# Shaping a nanobody interface against a Cro/C1-type HTH domain

The target, a Cro/C1-type helix-turn-helix (HTH) DNA-binding domain protein: MKISKQNSNEAIPTFKYLLKTKQEETGISCEQIAKLTGIPYSTVGRIRYNSIKSIKLEHVVKIAKVLDIDLNELKGE

The starting nanobody: QVQLVETGGGLVQAGGSLRLSCAASGNTSSIALMGWFRQAPGKQRELVAAISRDGNTAYADSVKGRFTISRDNTKGSVYLQMNSLKPEDTAVYYCAALGRDSRGRSTKYWGRGTQVTVSS

Predicted complex (target, then binder):
Amino acid sequence: MKISKQNSNEAIPTFKYLLKTKQEETGISCEQIAKLTGIPYSTVGRIRYNSIKSIKLEHVVKIAKVLDIDLNELKGE
Amino acid sequence: QVQLVETGGGLVQAGGSLRLSCAASGNTSSIALMGWFRQAPGKQRELVAAISRDGNTAYADSVKGRFTISRDNTKGSVYLQMNSLKPEDTAVYYCAALGRDSRGRSTKYWGRGTQVTVSS
Repeated sequence: MKISKQNSNEAIPTFKYLLKTKQEETGISCEQIAKLTGIPYSTVGRIRYNSIKSIKLEHVVKIAKVLDIDLNELKGE
Repeated sequence: QVQLVETGGGLVQAGGSLRLSCAASGNTSSIALMGWFRQAPGKQRELVAAISRDGNTAYADSVKGRFTISRDNTKGSVYLQMNSLKPEDTAVYYCAALGRDSRGRSTKYWGRGTQVTVSS
């Protein structure tokens, strides 16, 4: 299962913003996130910096668990 | 509510070793990530090492191969084994945790810090 523009137009931009904010608050790099989550470094980098159409829900959950991101903020309205 | 207490700092010769301990108390089940930061005088606080609830670890490049973070989930304690210490490792070391406050909001908890001084 993935989050995508078809599921919610705002979910991916919102998650990218929350990730950016948590990285700024903690100083934790994409490489460190990859090691803490087990997600490949290239994938974390694409989530953070690239315009992407979808993100695996597994990856969203793992990143949110490590960085304590509130996934309720992805529900939109 | 989480309280963090560091121990194990001190003065050591270059090349020596120290083991820092961090005891966590309070609502430790809400902690997602624990780690160590350090701050030298006049410098920004920087991440040294972090450990997830699942036991995955990450390190700053400057300490890889020399420092090891570990966690005792039953005690809620986190440890930093520091080997091959260098004068540039001299700093106040802070235990930190990401967790939730009493209102469920994401918050970062800090210990008061422990001084590590490495003499040449």

The site is mostly helical. The target's helices supply hydrophobic Leu36, Val66 and Leu67, polar Thr26, Gln32 and Thr37, and charged Lys22, Glu25, Glu31, Lys35 and Lys65. Its loops add Ile28, Asp68 and Asp70.

All structures and changes in binding here come from computation, not measurement. Each mutant is made from, and compared with, the best design so far, called the reference. Substitutions are always in the nanobody, and numbering runs sequentially along each chain rather than following an antibody scheme.

## 1. Ala32Asn/Ala50Trp/Gly99Tyr

Ala32 in CDR1 rests against target Asp68, which Gly99 in CDR3 grazes, while Ala50 in CDR2 sits on target Leu36. Would these substitutions tighten or loosen the grip?

Prediction: Loosen it. No reliable bound structure emerges. All three residues grow, so crowding is a plausible cause.

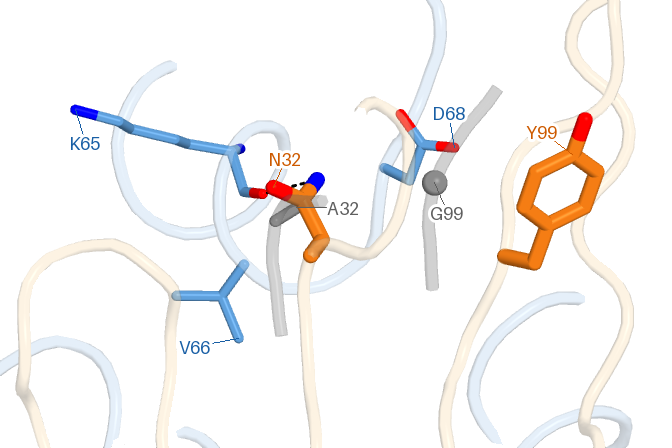
Ala32Asn and Gly99Tyr near target Lys65, Val66 and Asp68, with old side chains gray, new ones orange and target residues blue. Only one of the repeated predictions is pictured each time, with dashes for its possible hydrogen bonds; some don't hold up in repeat predictions, and the text doesn't count them.

## 2. Ile51Leu/Ser52Ala/Ala58Asn

In CDR2, Ile51 brushes target Leu36, Ser52 brushes target Leu36 and Val66, and Ala58 nestles against target Gln32 and Leu36. Briefly, what happens to binding?

Prediction: It is badly impaired. The nanobody cannot be placed with confidence. Asparagine may fit poorly in alanine's space, though the other substitutions could contribute.

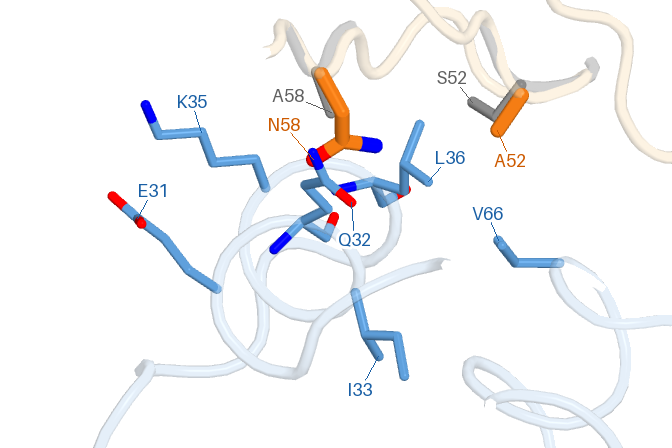
Ala58Asn and Ser52Ala overlaid on the reference pose, near target Gln32, Leu36 and Val66.

## 3. Leu33Ala/Arg100Val/Lys108His

Leu33 in CDR1 lies against target Leu36 and Val66. In CDR3, Arg100 forms a salt bridge with target Asp68, and Lys108 hydrogen-bonds to the backbone of target Glu25. Does replacing them compromise recognition?

Prediction: Yes, severely. The binding mode becomes uncertain, probably because hydrophobic packing and a charge pair are removed together.

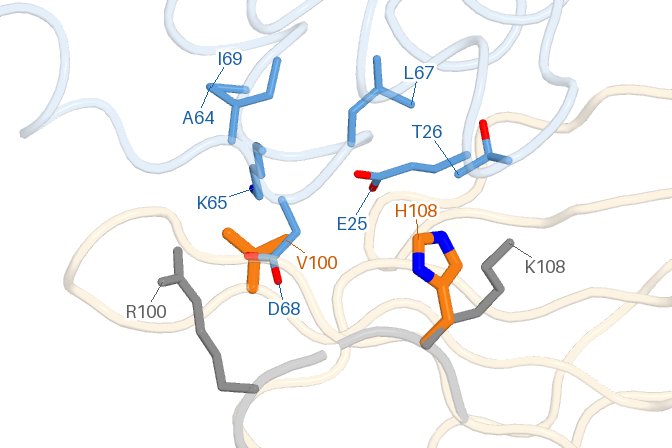
Arg100Val and Lys108His overlaid on the reference pose, near target Glu25, Thr26 and Asp68.

## 4. Asn56Met/Thr57Leu

Asn56 in CDR2 leans on target Leu36 and hydrogen-bonds to its backbone, while Thr57 skims target Lys35 and Leu36. Would two hydrophobic replacements tighten or loosen the grip?

Prediction: Loosen it greatly. There is no dependable complex to inspect. Methionine cannot donate a hydrogen bond as asparagine's amide does, which may explain part of the loss.

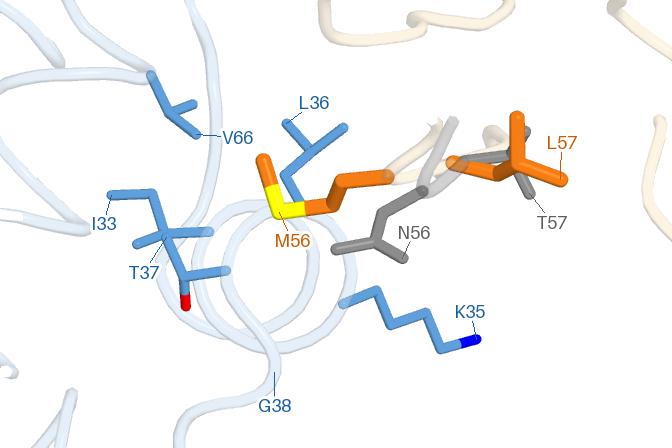
Asn56Met and Thr57Leu overlaid on the reference pose, near target Lys35, Leu36 and Thr37.

## 5. Ser52Thr/Asp54Glu/Lys108Leu

Ser52 lightly touches target Leu36 and Val66, Asp54 in CDR2 pairs with target Lys65, and Lys108 bonds to the backbone of target Glu25. What does this trio do to binding?

Prediction: Improves it, and this mutant becomes the reference. Thr52 packs against target Leu36, Glu54 keeps the salt bridge, and Leu108 settles onto target Glu25 and Thr26. Covering the nonpolar parts of those two residues may be worth more than a flexible lysine's hydrogen bond, but no substitution is tested alone here.

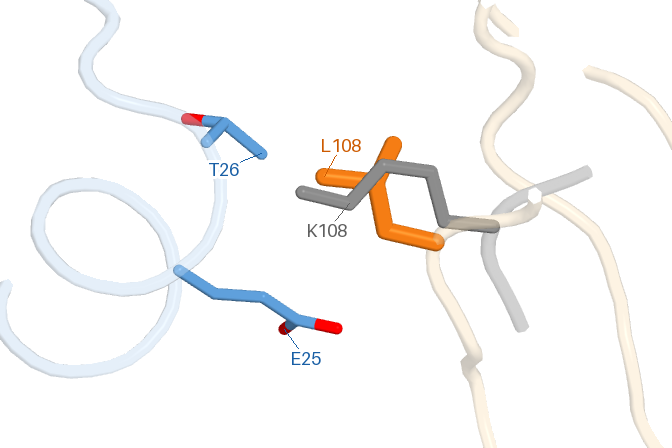
Lys108Leu beside target Glu25 and Thr26.

## 6. Glu54Tyr/Ala58Leu/Leu98Phe

Glu54 pairs with target Lys65, Ala58 meets target Gln32 and Leu36, and Leu98 in CDR3 lies on target Leu67 and Asp68. Do these substitutions compromise recognition?

Prediction: Yes, heavily. No convincing arrangement is found. Tyrosine gives up the negative charge, and the larger residues at 58 and 98 may hold the surfaces apart.

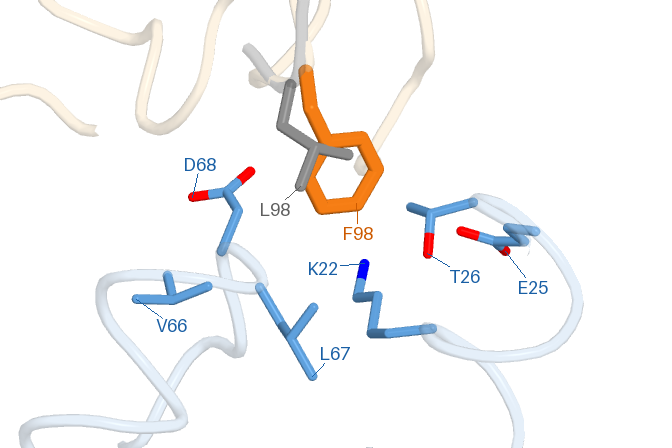
Leu98Phe near target Thr26, Leu67 and Asp68.

## 7. Ala32Ser/Leu33Ile/Thr107Arg

Ala32 now only grazes target Lys65, Val66 and Asp68, Leu33 covers target Leu36 and Val66, and Thr107 in CDR3 has no lasting contact. Would this mutant grip more tightly or more loosely?

Prediction: Far more loosely. Its position on the target is unresolved. Isoleucine branches closer to the backbone than leucine and might spoil the fit, although either other change could matter.

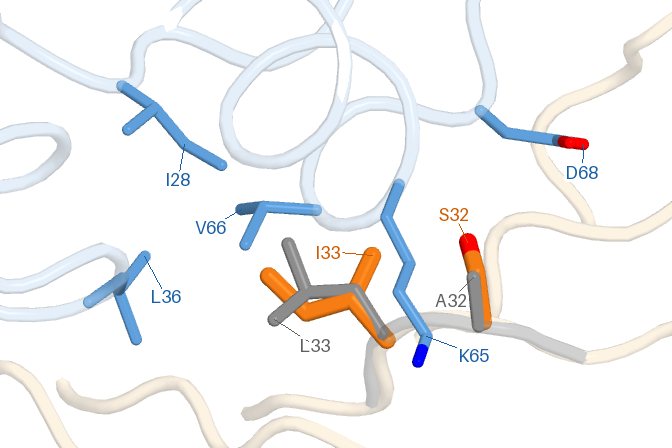
Leu33Ile and Ala32Ser near target Leu36, Val66 and Asp68.

## 8. Thr52Ile/Leu98Thr/Ser106Tyr

Thr52 contacts target Leu36, and Leu98 contacts target Leu67 and Asp68. Ser106 in CDR3 hydrogen-bonds to target Lys22 and Asp68, including the latter's backbone. In short, how does binding respond?

Prediction: It suffers greatly. The model offers no trustworthy placement. Tyrosine's hydroxyl probably reaches too far to replace serine's, and threonine offers less hydrophobic surface than leucine.

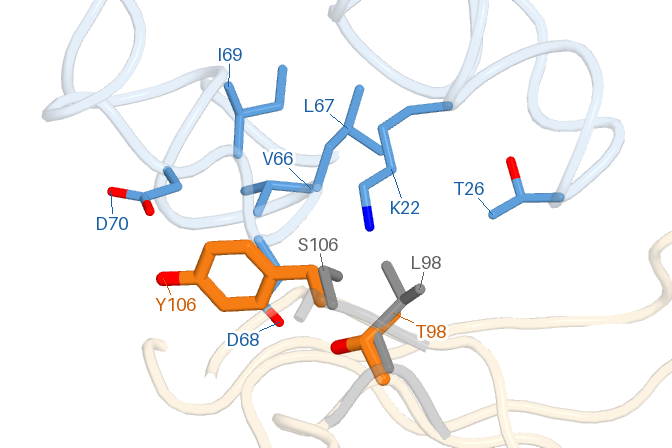
Ser106Tyr and Leu98Thr overlaid on the reference pose, near target Lys22, Leu67 and Asp68.

## 9. Ala58Glu

Ala58 tucks against target Gln32 and Leu36. Does glutamate here compromise recognition?

Prediction: Yes, severely. This single substitution leaves the complex poorly defined. A snug spot that suits a methyl group probably cannot take a long, charged side chain, even with target Lys35 nearby.

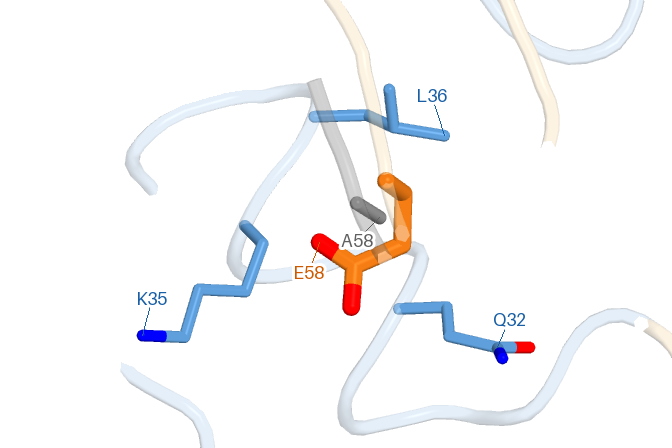
Ala58Glu beside target Gln32, Lys35 and Leu36.

## 10. Leu33Trp/Ala50Tyr/Glu54Asp

Leu33 and Ala50 share target Leu36, Leu33 also reaches target Val66, and Glu54 pairs with target Lys65. Would two aromatics and a shorter acid tighten or loosen the hold?

Prediction: Loosen it sharply. No clear binding mode remains. Aspartate made the same salt bridge in the starting design, so the bulky rings are the likelier cause.

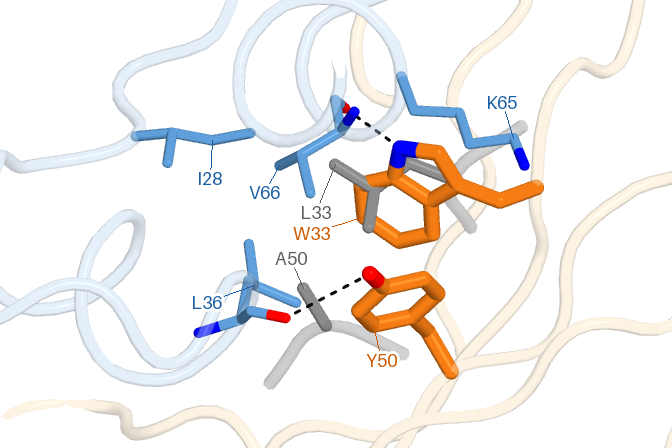
Leu33Trp and Ala50Tyr near target Ile28, Leu36, Lys65 and Val66.

## 11. Leu33Trp/Thr57Ile/Leu98Tyr

Leu33 sits on target Leu36 and Val66, Thr57 skims target Lys35 and Leu36, and Leu98 meets target Leu67 and Asp68. What is the effect on binding?

Prediction: It is impaired. Trp33 contacts target Thr26, Ile28 and Val66, and Tyr98 contacts target Thr26, Leu67 and Asp68. They hydrogen-bond to the target backbone at Val66 and Leu67, respectively, while Ile57 stays peripheral. These gains may not repay the packing that position 33 loses on target Leu36.

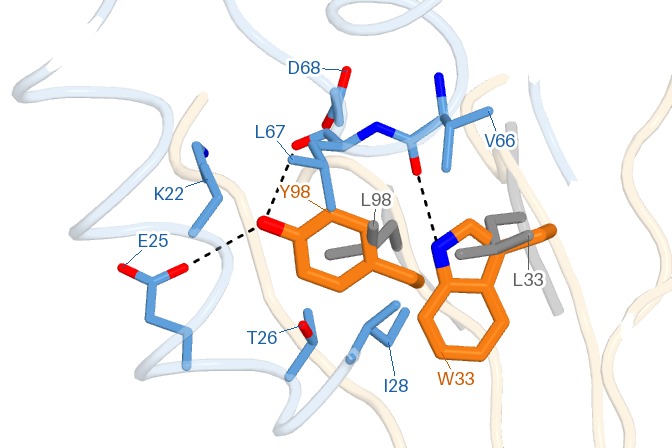
Leu98Tyr and Leu33Trp near target Thr26, Ile28, Val66 and Leu67.

## 12. Thr107Asp

Thr107 makes no persistent contact with the target. Does aspartate here compromise recognition?

Prediction: Yes, recognition is compromised. Asp107 has no regular partner either, so contacts do not explain the result. Repulsion from target Glu25 or a change in loop shape is possible.

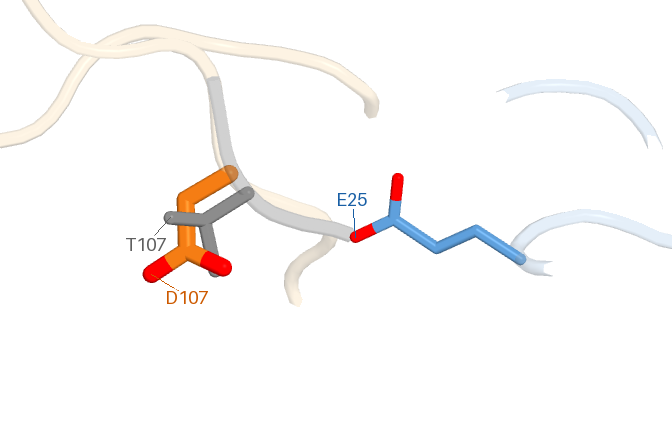
Thr107Asp shown with target Glu25.

## 13. Arg100Glu/Ser106Ala/Leu108Gly

Arg100 and Ser106 both hold target Asp68, Ser106 also bonds to target Lys22, and Leu108 covers target Glu25 and Thr26. Would these CDR3 substitutions tighten or loosen the grip?

Prediction: Loosen it drastically. The nanobody has no assured position. Likely contributors are a negative charge facing target Asp68, the missing hydroxyl and the loss of leucine's packing.

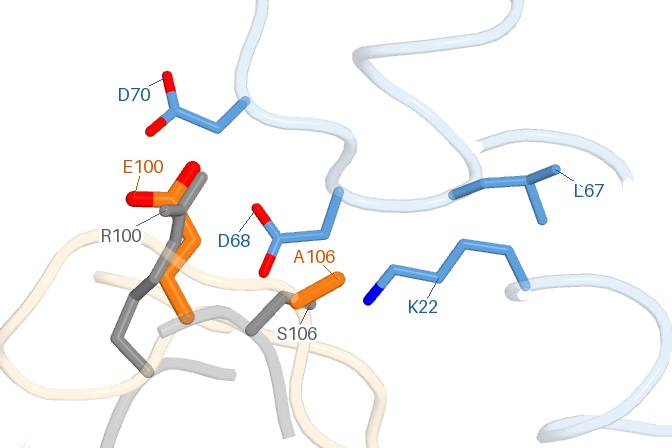
Ser106Ala and Arg100Glu overlaid on the reference pose, near target Lys22, Asp68 and Asp70.

## 14. Ser106Gly

Ser106 sits against target Asp68 and hydrogen-bonds to its side chain, its backbone and target Lys22. Briefly, what does glycine do to binding?

Prediction: Impairs it greatly. Removing this one small side chain makes the docking uncertain. Its hydroxyl, able both to donate and to accept hydrogen bonds, probably anchors CDR3, and glycine may also make the loop floppier.

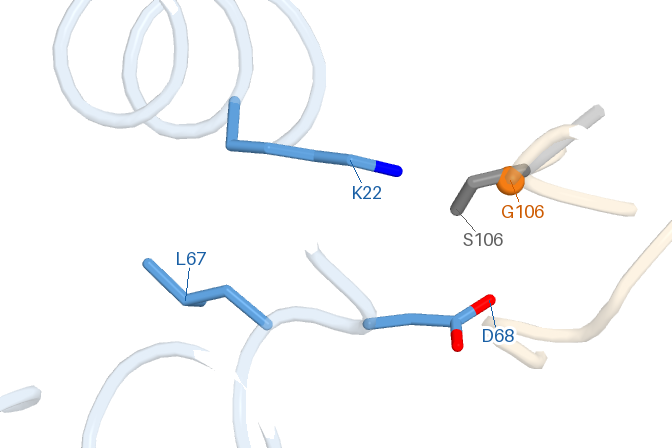
Ser106Gly overlaid on the reference pose, near target Lys22, Leu67 and Asp68.

## 15. Thr52Ser

Thr52 presses against target Leu36. Does returning to the original serine compromise recognition?

Prediction: No, recognition improves, and this becomes the reference. Ser52 only brushes target Leu36 and Val66, so threonine's extra methyl may have crowded the interface. The predicted gain in mutant 5 therefore probably comes from Asp54Glu, Lys108Leu or both, and these two stay.

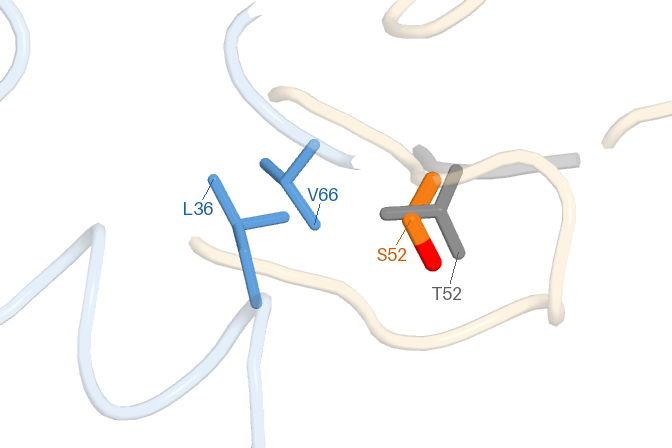
Thr52Ser beside target Leu36 and Val66.

## 16. Thr28Ile/Thr57Ser

The nanobody's Thr28, in CDR1, has no consistent target contact, and Thr57 just reaches target Lys35 and Leu36. Would this pair tighten or loosen the grip?

Prediction: Tighten it, and both substitutions join the reference. The nanobody's new Ile28 still lacks a steady partner, Ser57 keeps the same glancing contacts, and Ser106 loses its packing on target Asp68 while retaining its hydrogen bonds. The contacts do not account for the gain, which might reflect loop shape.

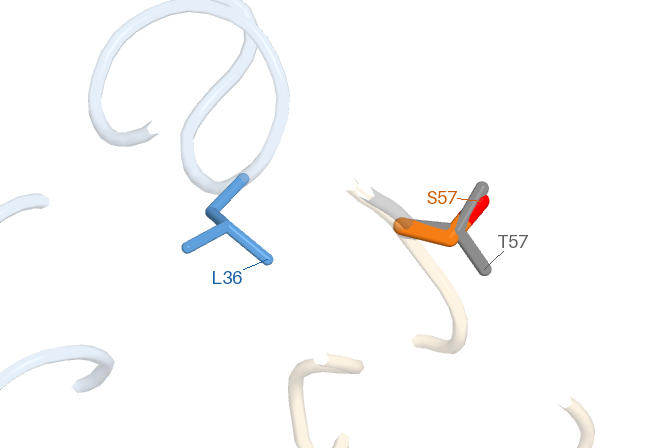
Thr57Ser beside target Leu36.

## 17. Ala58Lys

Ala58 still lies against target Gln32 and Leu36. What does lysine mean for binding?

Prediction: A large loss. No credible complex emerges. Since glutamate also fares badly here, limited room or the cost of burying any charge is a likelier explanation than the charge's sign.

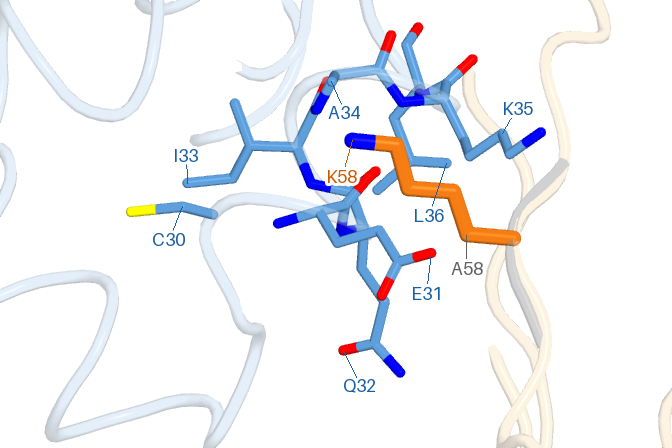
Ala58Lys overlaid on the reference pose, near target Glu31, Gln32, Lys35 and Leu36.

## What this target wants from a binder

The best design is mutant 16, which differs from the start by Thr28Ile/Asp54Glu/Thr57Ser/Lys108Leu. It is predicted to bind far better than the starting nanobody, through a confidently modelled interface.

Its sequence: QVQLVETGGGLVQAGGSLRLSCAASGNISSIALMGWFRQAPGKQRELVAAISREGNSAYADSVKGRFTISRDNTKGSVYLQMNSLKPEDTAVYYCAALGRDSRGRSTLYWGRGTQVTVSS

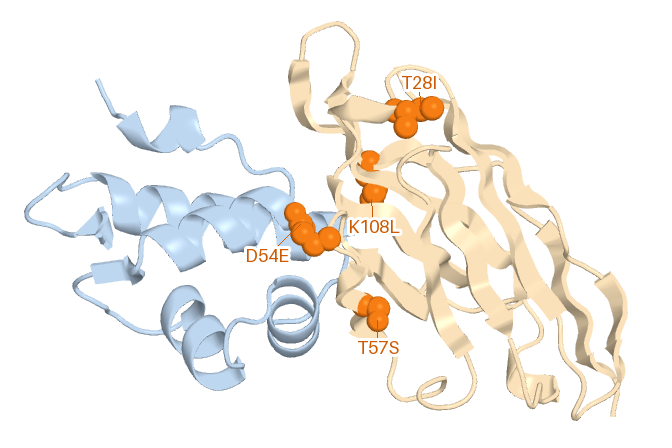
The final complex, with the target pale blue, the nanobody pale orange and side chains that differ from the start as orange spheres.

The predictions favor compact packing around target Leu36, supplied by the nanobody's Leu33, Ala50 and Ala58, with Asn56 hydrogen-bonding to the target backbone. Position 58 appears to need a small, uncharged residue, and serine is preferred to threonine at 52. Nearby, the nanobody's Tyr59 backbone bonds to target Gln32, and framework Lys64 pairs with target Glu31.

Around target Asp68, they favor polar partners: a small hydroxyl at 106 and a positive charge at 100. The evidence is firmer for Ser106, because Arg100 is never changed alone. Hydrophobic residues complete this side, with Leu98 on target Thr26, Leu67 and Asp68, framework Phe37 on target Thr26, and Leu108 on target Glu25. Glu54 is retained, although its salt bridge is not among the final contacts.

The predictions argue against long, charged residues at 58, glycine at 106 and aspartate at 107. Aromatics at 33, 50 and 98 also look unfavorable, though they appear only in combinations. On this surface, a close fit seems to count for more than extra bulk.